Target, the mitochondrial import inner membrane translocase subunit TIM50: MIIEPTSPKLLPEPLKEPYYQPPYTLVLELTDVLLHPEWSLATGWRFKKRPGIEYLFQQLAPLYEIVIFTAETGMTAYPLIDSIDPQGFVMYRLFRDATRYMEGHHVKDVSCLNRDTSKVIVVDCKREAFSLQPFNGMALRKWDGNSDDRTLYDLAAFLKTIAISGVEDVRTVLENYAHEDDPIEAFKRRQAQLAQEEEQRLAELSKQKKQGLSLGSIAGRFWSRSKQQ

Starting design, an 88-residue minibinder: GDAFADLSKEELIRLAKRNKLNMKAFKKLIDSSEDDEVARKVFIKLYKKASKNEKRIRKFADKLDDDDDDGGSSLKALKKKIKAILKQ

The predicted pose of the binder on its target:
């Protein structure tokens, strides 16, 4: 019997002046998201680092409070986090003992983070890890250790888009990806479609404006994309 | 009441390091957002906030040895440490 009561406040209060508190909270798993365990005769067990970890942290740390929340024990995870985050972008570390064990899974209960749940995004490769708040999470495909993987760069783009847009409730965005087998590919496809639609709209406006010279048509083209999205 | 006065030495060092890290990260975001004016404006605003906070930390650090009661070489060491962090 190893069900621990989860603390109702897994994180301390959000930072106040003079500290900067990022507007969103990003909860990241380690295994199969950032790290891939490998065995070899030469080295025994070790964890391979996914391409783009430092890029992800540098791009997101000013916009997201980065929290590692892993189903690994602290003994396993602590030195791994030190290895992937030498600059200290990760603000907090939570381990297996902070999870809720339910139906064979270590569940990350977002309601216990002491954060506004409308601003929390959980990234894991297991949907079960955020089953208590399904729309606070995004389930990535498990990383297989491939060194050509570009997923973390696309994840950074997705999360930056949310933060730059000033999304009031991240759950409304994440709900749109809840049933995608590959939510990163879905994001990329949707962004490409939006870019194509904007190109068509600008081309149509340009045709309409060619019949009368107007300074307003130039200003319209410059403003249309950022204001409408 | 200065909010910095309630911080331990370790907390003040951590604050300075975090703020410098944020400024560097925002600077990189600004430099990489040349073709997205909305994003660039957001990052510039956040950079300015972090820059203002660096000035607050520096002003507080400057006061650490303004006291005629020279009560501790540890305050001079703290001042030097904070100043070094802010110069990175």
């Amino acid at each position: 019997m190893i069900i621990e009561p989860t603390s109702p406040k897994l994180l301390p209060e959000p930072l106040k002046e003079p500290y900067y508190q990022p507007p969103y909270t990003l909860v990241l798993e380690l295994t199969d998201v950032l790290l891939h365990p490998e065995w070899s005769l030469a080295t025994g067990w070790r964890f391979k680092k996914r391409p783009g970890i430092e890029y992800l942290f540098q791009q997101l740390a000013p916009l997201y409070e980065i929290v590692i929340f892993t189903a690994e024990t602290g003994m396993t995870a602590y030195p791994l986090i030190d290895s992937i985050d030498p600059q200290g972008f990760v603000m907090y570390r939570l381990f297996r003992d902070a999870t809720r064990y339910m139906e064979g899974h270590h569940v990350k209960d977002v309601s216990c983070l002491n954060r506004d749940t409308s601003k929390v995004i959980v990234v894991d490769c297991k949907r079960e890890a955020f089953s208590l708040q399904p729309f606070n999470g995004m389930a990535l495909r498990k990383w297989d250790g491939n060194s050509d993987d570009r997923t973390l760069y696309d994840l950074a783009a997705f999360l930056k888009t949310i933060a730059i847009s000033g999304v009031e409730d991240v759950r409304t965005v994440l709900e749109n990806y809840a049933h995608e087998d590959d939510p990163i590919e879905a994001f990329k496809r949707r962004q490409a479609q939006l870019a194509q639609e904007e190109e068509q709209r600008l081309a149509e406006l340009s045709k309409q404006k060619k019949q009368g010279l107007s300074l307003g048509s130039i200003a319209g083209r410059f403003w249309s994309r950022s204001k409408q999205q | 009441g200065d909010a910095f006065a309630d911080l331990s030495k370790e907390e003040l060092i951590r604050l300075a390091k975090r703020n410098k890290l944020n400024m560097k990260a925002f600077k990189k975001l600004i430099d990489s957002s040349e073709d997205d004016e909305v994003a660039r404006k957001v990052f510039i605003k956040l950079y300015k906030k972090a820059s203002k906070n660096e000035k607050r930390i520096r002003k507080f650090a400057d006061k650490l040895d303004d006291d005629d009661d020279d009560g501790g070489s540890s305050l001079k060491a703290l001042k030097k440490k904070i100043k070094a962090i802010l110069k990175q």

The site on TIM50 combines two loops with a helical surface. One loop runs from Leu15 to Pro22 and presents Glu17, Pro18 and a pair of tyrosines, Tyr19 and Tyr20. The other runs from Gln87 to Met91 and offers backbone hydrogen-bonding groups beside the nonpolar side chains of Phe89 and Met91. On the helical surface, Ala61, Pro62, Leu63 and Ile164 form a hydrophobic patch, with the polar Gln58, Gln59 and Lys160 nearby.

The starting binder meets this site mainly through two helices. Helix 1 reaches both target loops and the area around target Pro62, while helix 2 contacts target Leu63 and Ile164 and, farther along, Glu17 and Pro18. The binder's N-terminal loop also rests against target Pro18. All structures and outcomes here are computed predictions, and real binding may differ.

## Trial 1: E11V

With E11V, the design is far less likely to bind, by the model. Binder Glu11 lies in helix 1 and has no lasting contact with the target, yet the valine variant cannot be placed on TIM50 with confidence. The contacts do not explain this. Valine suits a helix less well than glutamate does, so an effect on the binder's own fold is one possibility. Glu11 stays.

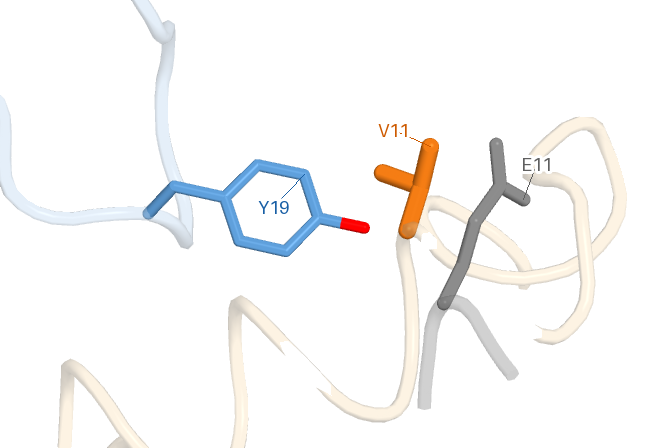
E11V near target Tyr19, with the old side chain in gray, the new one in orange and the target in blue. Throughout, dashed lines are the polar contacts of just the one model drawn; the text counts only contacts that most of the models share.

## Trial 2: L46A

Shortening a helix 2 side chain with L46A leaves the prediction about the same. Binder Leu46 only grazes target Tyr20 and Leu63, and alanine keeps a faint contact with Tyr20. The leucine seems to contribute little to the interface, but removing it brings no gain, and the mutation is not carried forward.

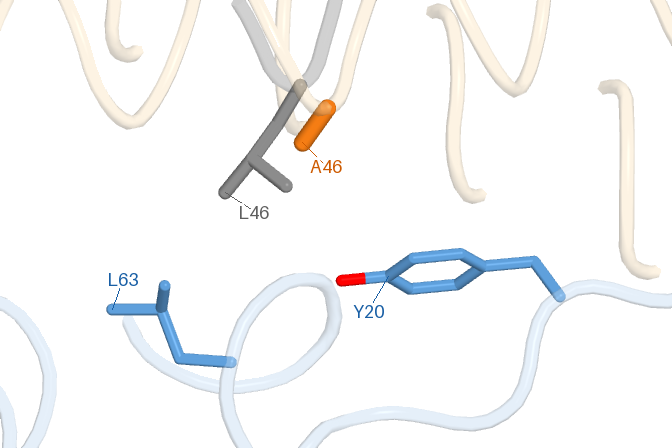
L46A with target Tyr20 and Leu63.

## Trial 3: F43H

The calculation disfavors F43H. Binder Phe43, in helix 2, lies against target Leu63 and Ile164, whereas histidine just brushes Ile164. Other contacts go too: binder Phe26 leaves target Tyr20, binder Leu29 leaves target Pro62, and binder Ala39 leaves target Ile164. A smaller, more polar ring is probably a poor partner for these aliphatic side chains, and the wider losses suggest that Phe43 helps seat both helices. It is retained.

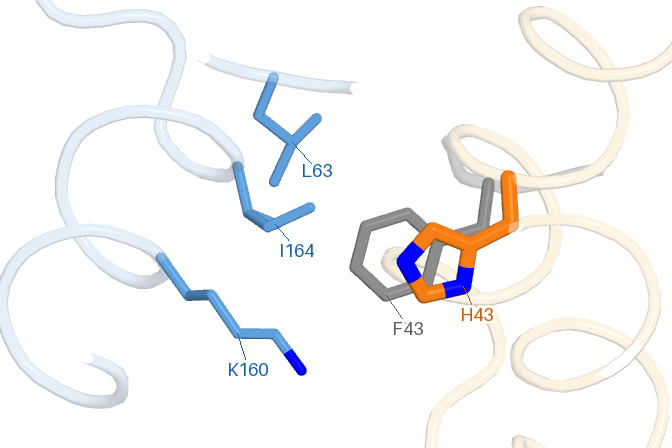
F43H with target Leu63, Lys160 and Ile164.

## Trial 4: R18T

R18T makes binding less likely, by the model. From helix 1, binder Arg18 hydrogen-bonds to the backbone of target Gly88 and Phe89 and rests on Met91. With threonine, no reliable arrangement of the complex emerges. The short, branched side chain presumably cannot reach this loop, and the starting design remains the best design so far.

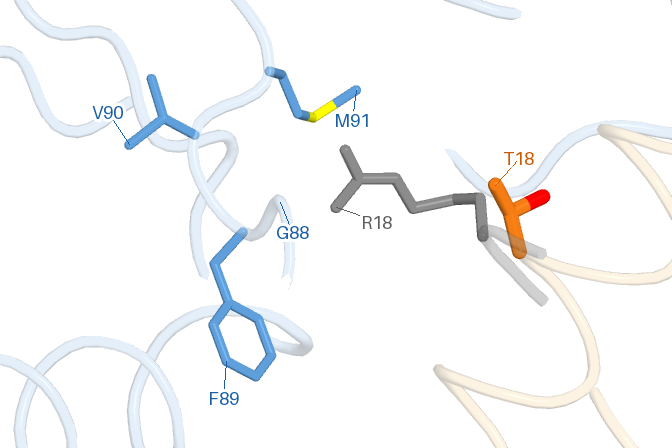
R18T beside target Gly88, Phe89, Val90 and Met91.

## Trial 5: K49R

K49R is neither favored nor disfavored by the calculation. Binder Lys49, in helix 2, scarcely reaches target Glu17, while arginine forms a salt bridge with it and also leans on target Tyr20. These are chemically sensible contacts, but they bring no predicted benefit, perhaps because pairing the charges only repays the cost of taking them out of water. Lysine stays.

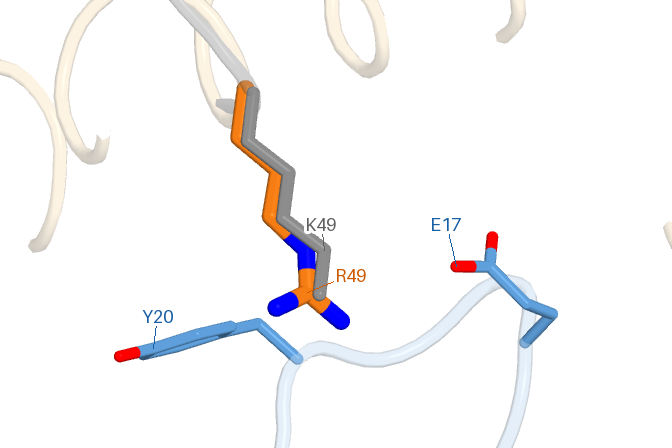
K49R with target Glu17 and Tyr20.

## Trial 6: N22F

The calculation strongly favors N22F, and this variant becomes the best design so far. Binder Asn22, in helix 1, makes only glancing contact with target Tyr20, Ala61 and Pro62. Phenylalanine packs against all of them and against target Pro22. The likely reason for the gain is that the ring fills a largely nonpolar space between the tyrosine loop and the helical surface, which the small amide left mostly empty.

Elsewhere, the backbone of binder Ala3 gains a hydrogen bond to target Tyr19, binder Val42 meets target Ile164, and binder Leu29 shifts from target Pro62 to Leu63.

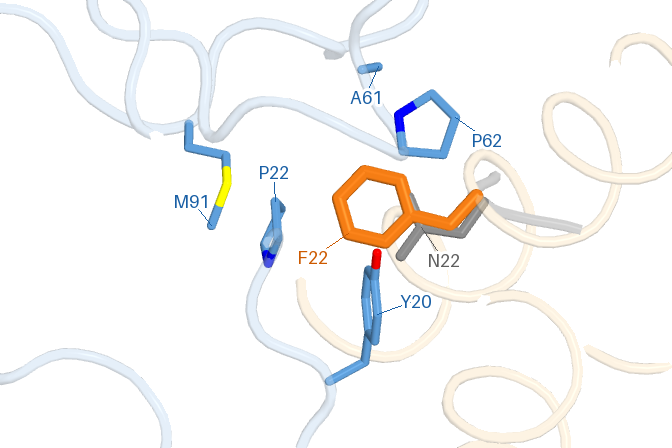
N22F among target Tyr20, Pro22, Ala61, Pro62 and Met91.

## Trial 7: N53S

Adding N53S gives a design that is more likely to bind, by the model, and the mutation is carried forward with N22F. Before the change, binder Asn53 in helix 2 rests on target Tyr19. Serine keeps that contact, adds one with target Tyr20 and hydrogen-bonds to the Tyr20 backbone.

Binder Ala50 now reaches target Tyr20 and binder Arg56 packs against target Tyr19, although Tyr19 loses its hydrogen bond to binder Ala3 and its contact with binder Leu15. The smaller polar side chain may let helix 2 settle closer to the tyrosine loop.

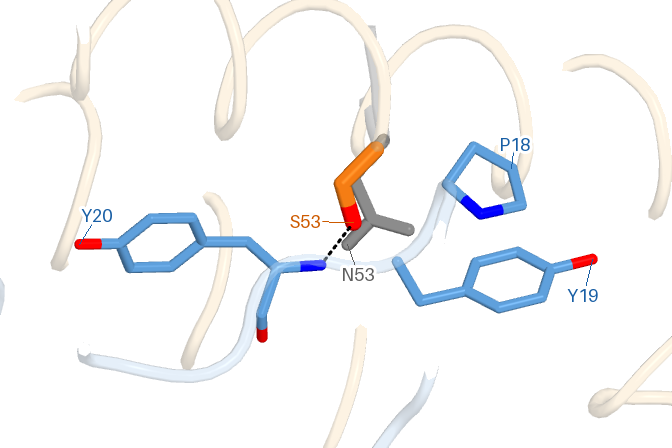
N53S with target Pro18, Tyr19 and Tyr20.

## Trial 8: R18H

R18H leaves the modelled likelihood of binding essentially unchanged. In the best design so far, binder Arg18 hydrogen-bonds to the backbone of target Val90 and lies on Met91. Histidine keeps the Met91 contact and bonds to the backbone of Gly88 instead, while binder Leu15 picks up a contact with the target's own Leu15.

Threonine was disfavored here, though in an earlier background. Together, the two trials suggest that reaching the loop with a hydrogen-bond donor matters more than having arginine specifically. Arg18 is kept.

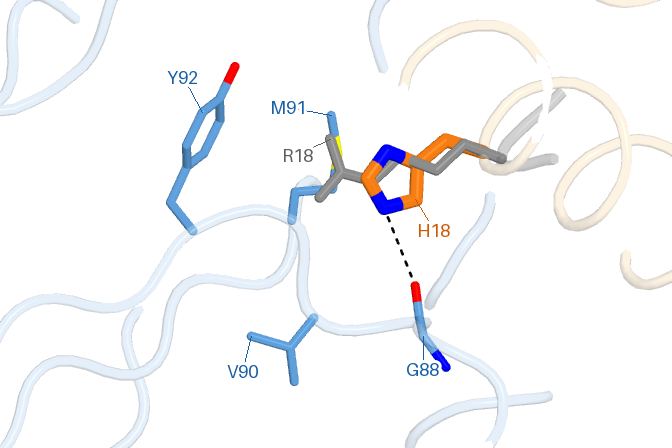
R18H beside target Gly88, Val90, Met91 and Tyr92.

## Trial 9: A50S

The calculation is indifferent to A50S. Alanine and serine at this helix 2 position both sit against target Tyr20, and the added hydroxyl makes no new interaction with the target. The mutation is not adopted.

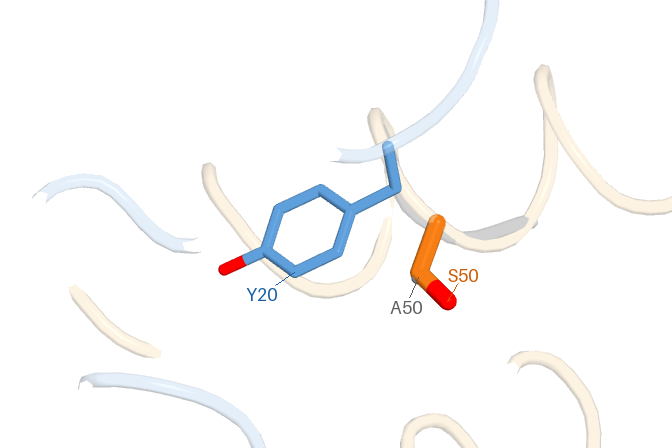
A50S next to target Tyr20.

## Trial 10: F22P

F22P is strongly disfavored by the calculation. Proline at binder position 22 still touches target Ala61 and Pro62 but no longer reaches target Tyr20 or Pro22, so it fails to bridge the two parts of the site. Lacking a backbone NH, it may also distort helix 1.

Binder Lys28 loses its contact with target Gln58. Binder Arg18 gains packing with target Leu15, a salt bridge with Glu65 and a hydrogen bond to Tyr92, but these do not rescue the design. Phe22 stays.

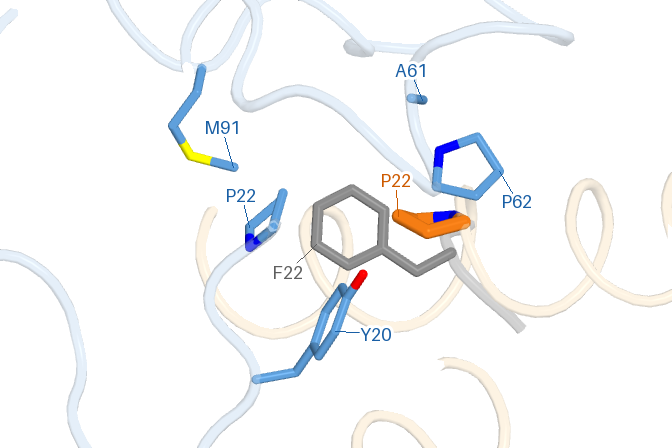
F22P among target Tyr20, Pro22, Ala61, Pro62 and Met91.

## Trial 11: F26W

Enlarging a helix 1 aromatic with F26W makes the design much less likely to bind, by the model. Binder Phe26 fits against target Tyr20, Pro62 and Leu63, and tryptophan loses Leu63. Binder Phe22 also comes away from target Pro22 and Pro62, and binder Ser53 stops packing against target Tyr20.

A hydrogen bond from the binder's Ala3 backbone to target Tyr19 returns, as does the contact of binder Leu29 with target Pro62, without making up the difference. The indole is probably too bulky for this space and displaces its neighbors. Phe26 is retained.

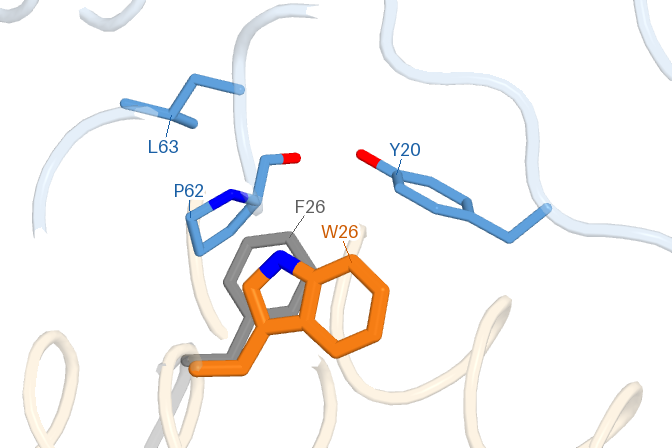
F26W with target Tyr20, Pro62 and Leu63.

## Trial 12: F4L, L29F, A50V and R56N

Made together, F4L, L29F, A50V and R56N are favored by the calculation, and all four enter the best design so far. In helix 1, binder Leu29 contacts target Gln59 and Leu63, whereas phenylalanine spans Gln59, Pro62 and Lys160. Its broad ring may suit the proline and the nonpolar stems of the two polar residues.

The other mutations face the tyrosine loop. Binder Leu4, in the N-terminal loop, rests on target Tyr19 as Phe4 did, and binder Val50 presents a larger nonpolar group to target Tyr20. Binder Asn56 keeps the arginine's packing with target Pro18 and Tyr19 but not its hydrogen bond to Tyr19. Meanwhile, binder Asp2 meets target Tyr19, binder Lys52 forms a salt bridge with target Glu17, and binder Lys28 leaves target Gln58. This trial alone cannot assign the gain to any one mutation.

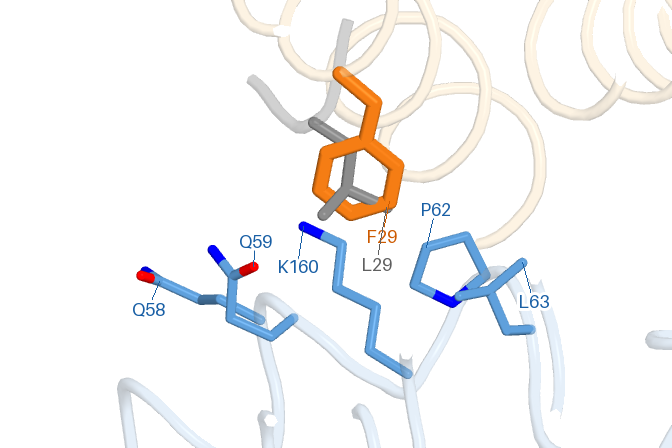
L29F with target Gln58, Gln59, Pro62, Leu63 and Lys160.

## Trial 13: L4F

The reversion L4F lowers the modelled likelihood of binding. Either side chain packs against target Tyr19, but with phenylalanine, binder Asp2 loses its contact with that tyrosine. Leucine may leave more room for the N-terminal loop to gather around the ring. This isolates Leu4 as useful in the present background, though the share of the other three mutations remains unknown. Leu4 stays.

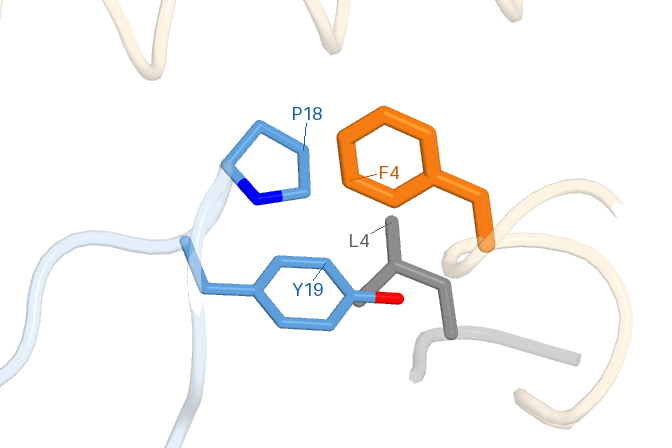
L4F with target Pro18 and Tyr19.

## Trial 14: S32D

With S32D, the design is about as likely to bind as before, by the model. Neither serine nor aspartate at this helix 1 position has a persistent contact with TIM50, which probably explains why the added charge matters so little. Serine is kept.

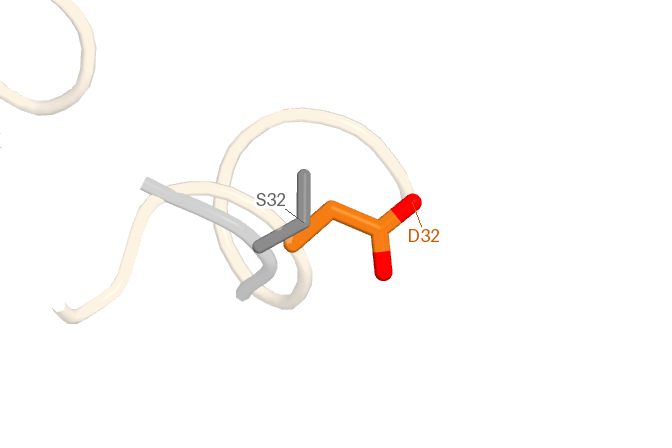
S32D, with no target residue close enough to be drawn.

## Trial 15: L15M

L15M makes no appreciable difference to the calculation. Binder Leu15, in helix 1, lightly touches target Leu15, while methionine packs against both that residue and target Tyr19. As with K49R, added contact does not translate into a better prediction, and the mutation is not carried forward.

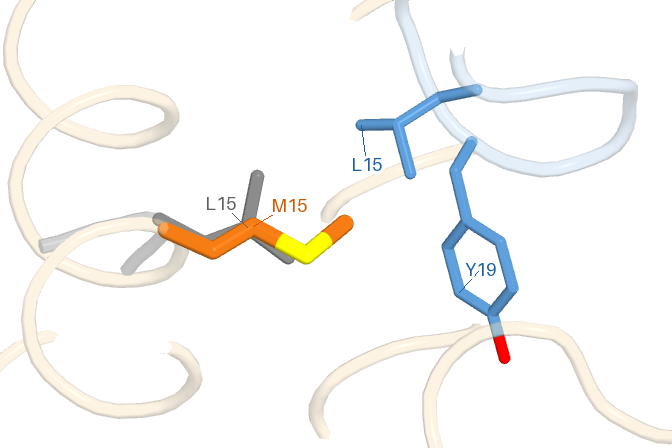
L15M with target Leu15 and Tyr19.

## The final design

The best design overall comes from trial 12 and carries F4L, N22F, L29F, A50V, N53S and R56N. By the model, it is far more likely to bind than the starting design, and its interface is predicted with confidence.

Final sequence: GDALADLSKEELIRLAKRNKLFMKAFKKFIDSSEDDEVARKVFIKLYKKVSKSEKNIRKFADKLDDDDDDGGSSLKALKKKIKAILKQ

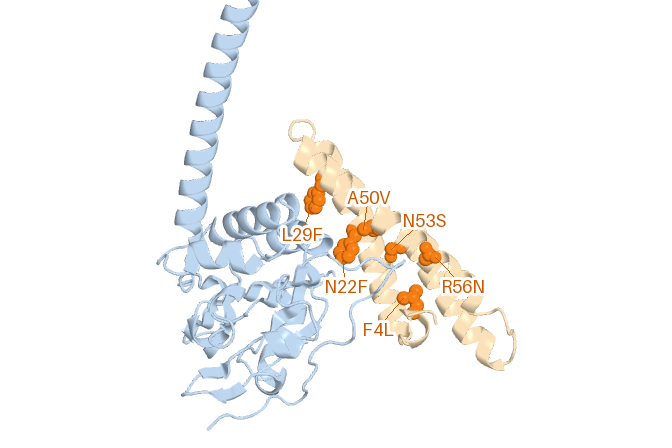
The whole final complex, with the target in pale blue, the binder in pale orange and the side chains that differ from the start as orange spheres.

## What TIM50 wants from a binder

The predictions favor an aromatic core at binder positions 22, 26 and 43. Phe22 and Phe26 link target Tyr20 to the surface around Pro62, and Phe43 covers target Leu63 and Ile164. Size and polarity both appear to matter, since proline or asparagine at 22, tryptophan at 26 and histidine at 43 all fare worse than phenylalanine.

Around target Tyr19 and Tyr20, the calculation prefers modestly sized binder side chains: leucine over phenylalanine at 4, and serine, which bonds to the loop backbone, over asparagine at 53. Binder Val50 and Asn56, like Phe29 on the helical surface, are supported only as part of a group. Binder position 18 appears to need a hydrogen-bond donor long enough to reach the target backbone near Gly88 and rest on Met91, a role that arginine or histidine can fill.

Extra contacts from binder positions 15 and 49 bring no predicted gain, and the changes tried at 32 and 46 are neutral. The predictions argue against crowding the aromatic core or making it more polar, against threonine at 18, and against valine at 11, even though the glutamate it replaces has no stable contact with the target.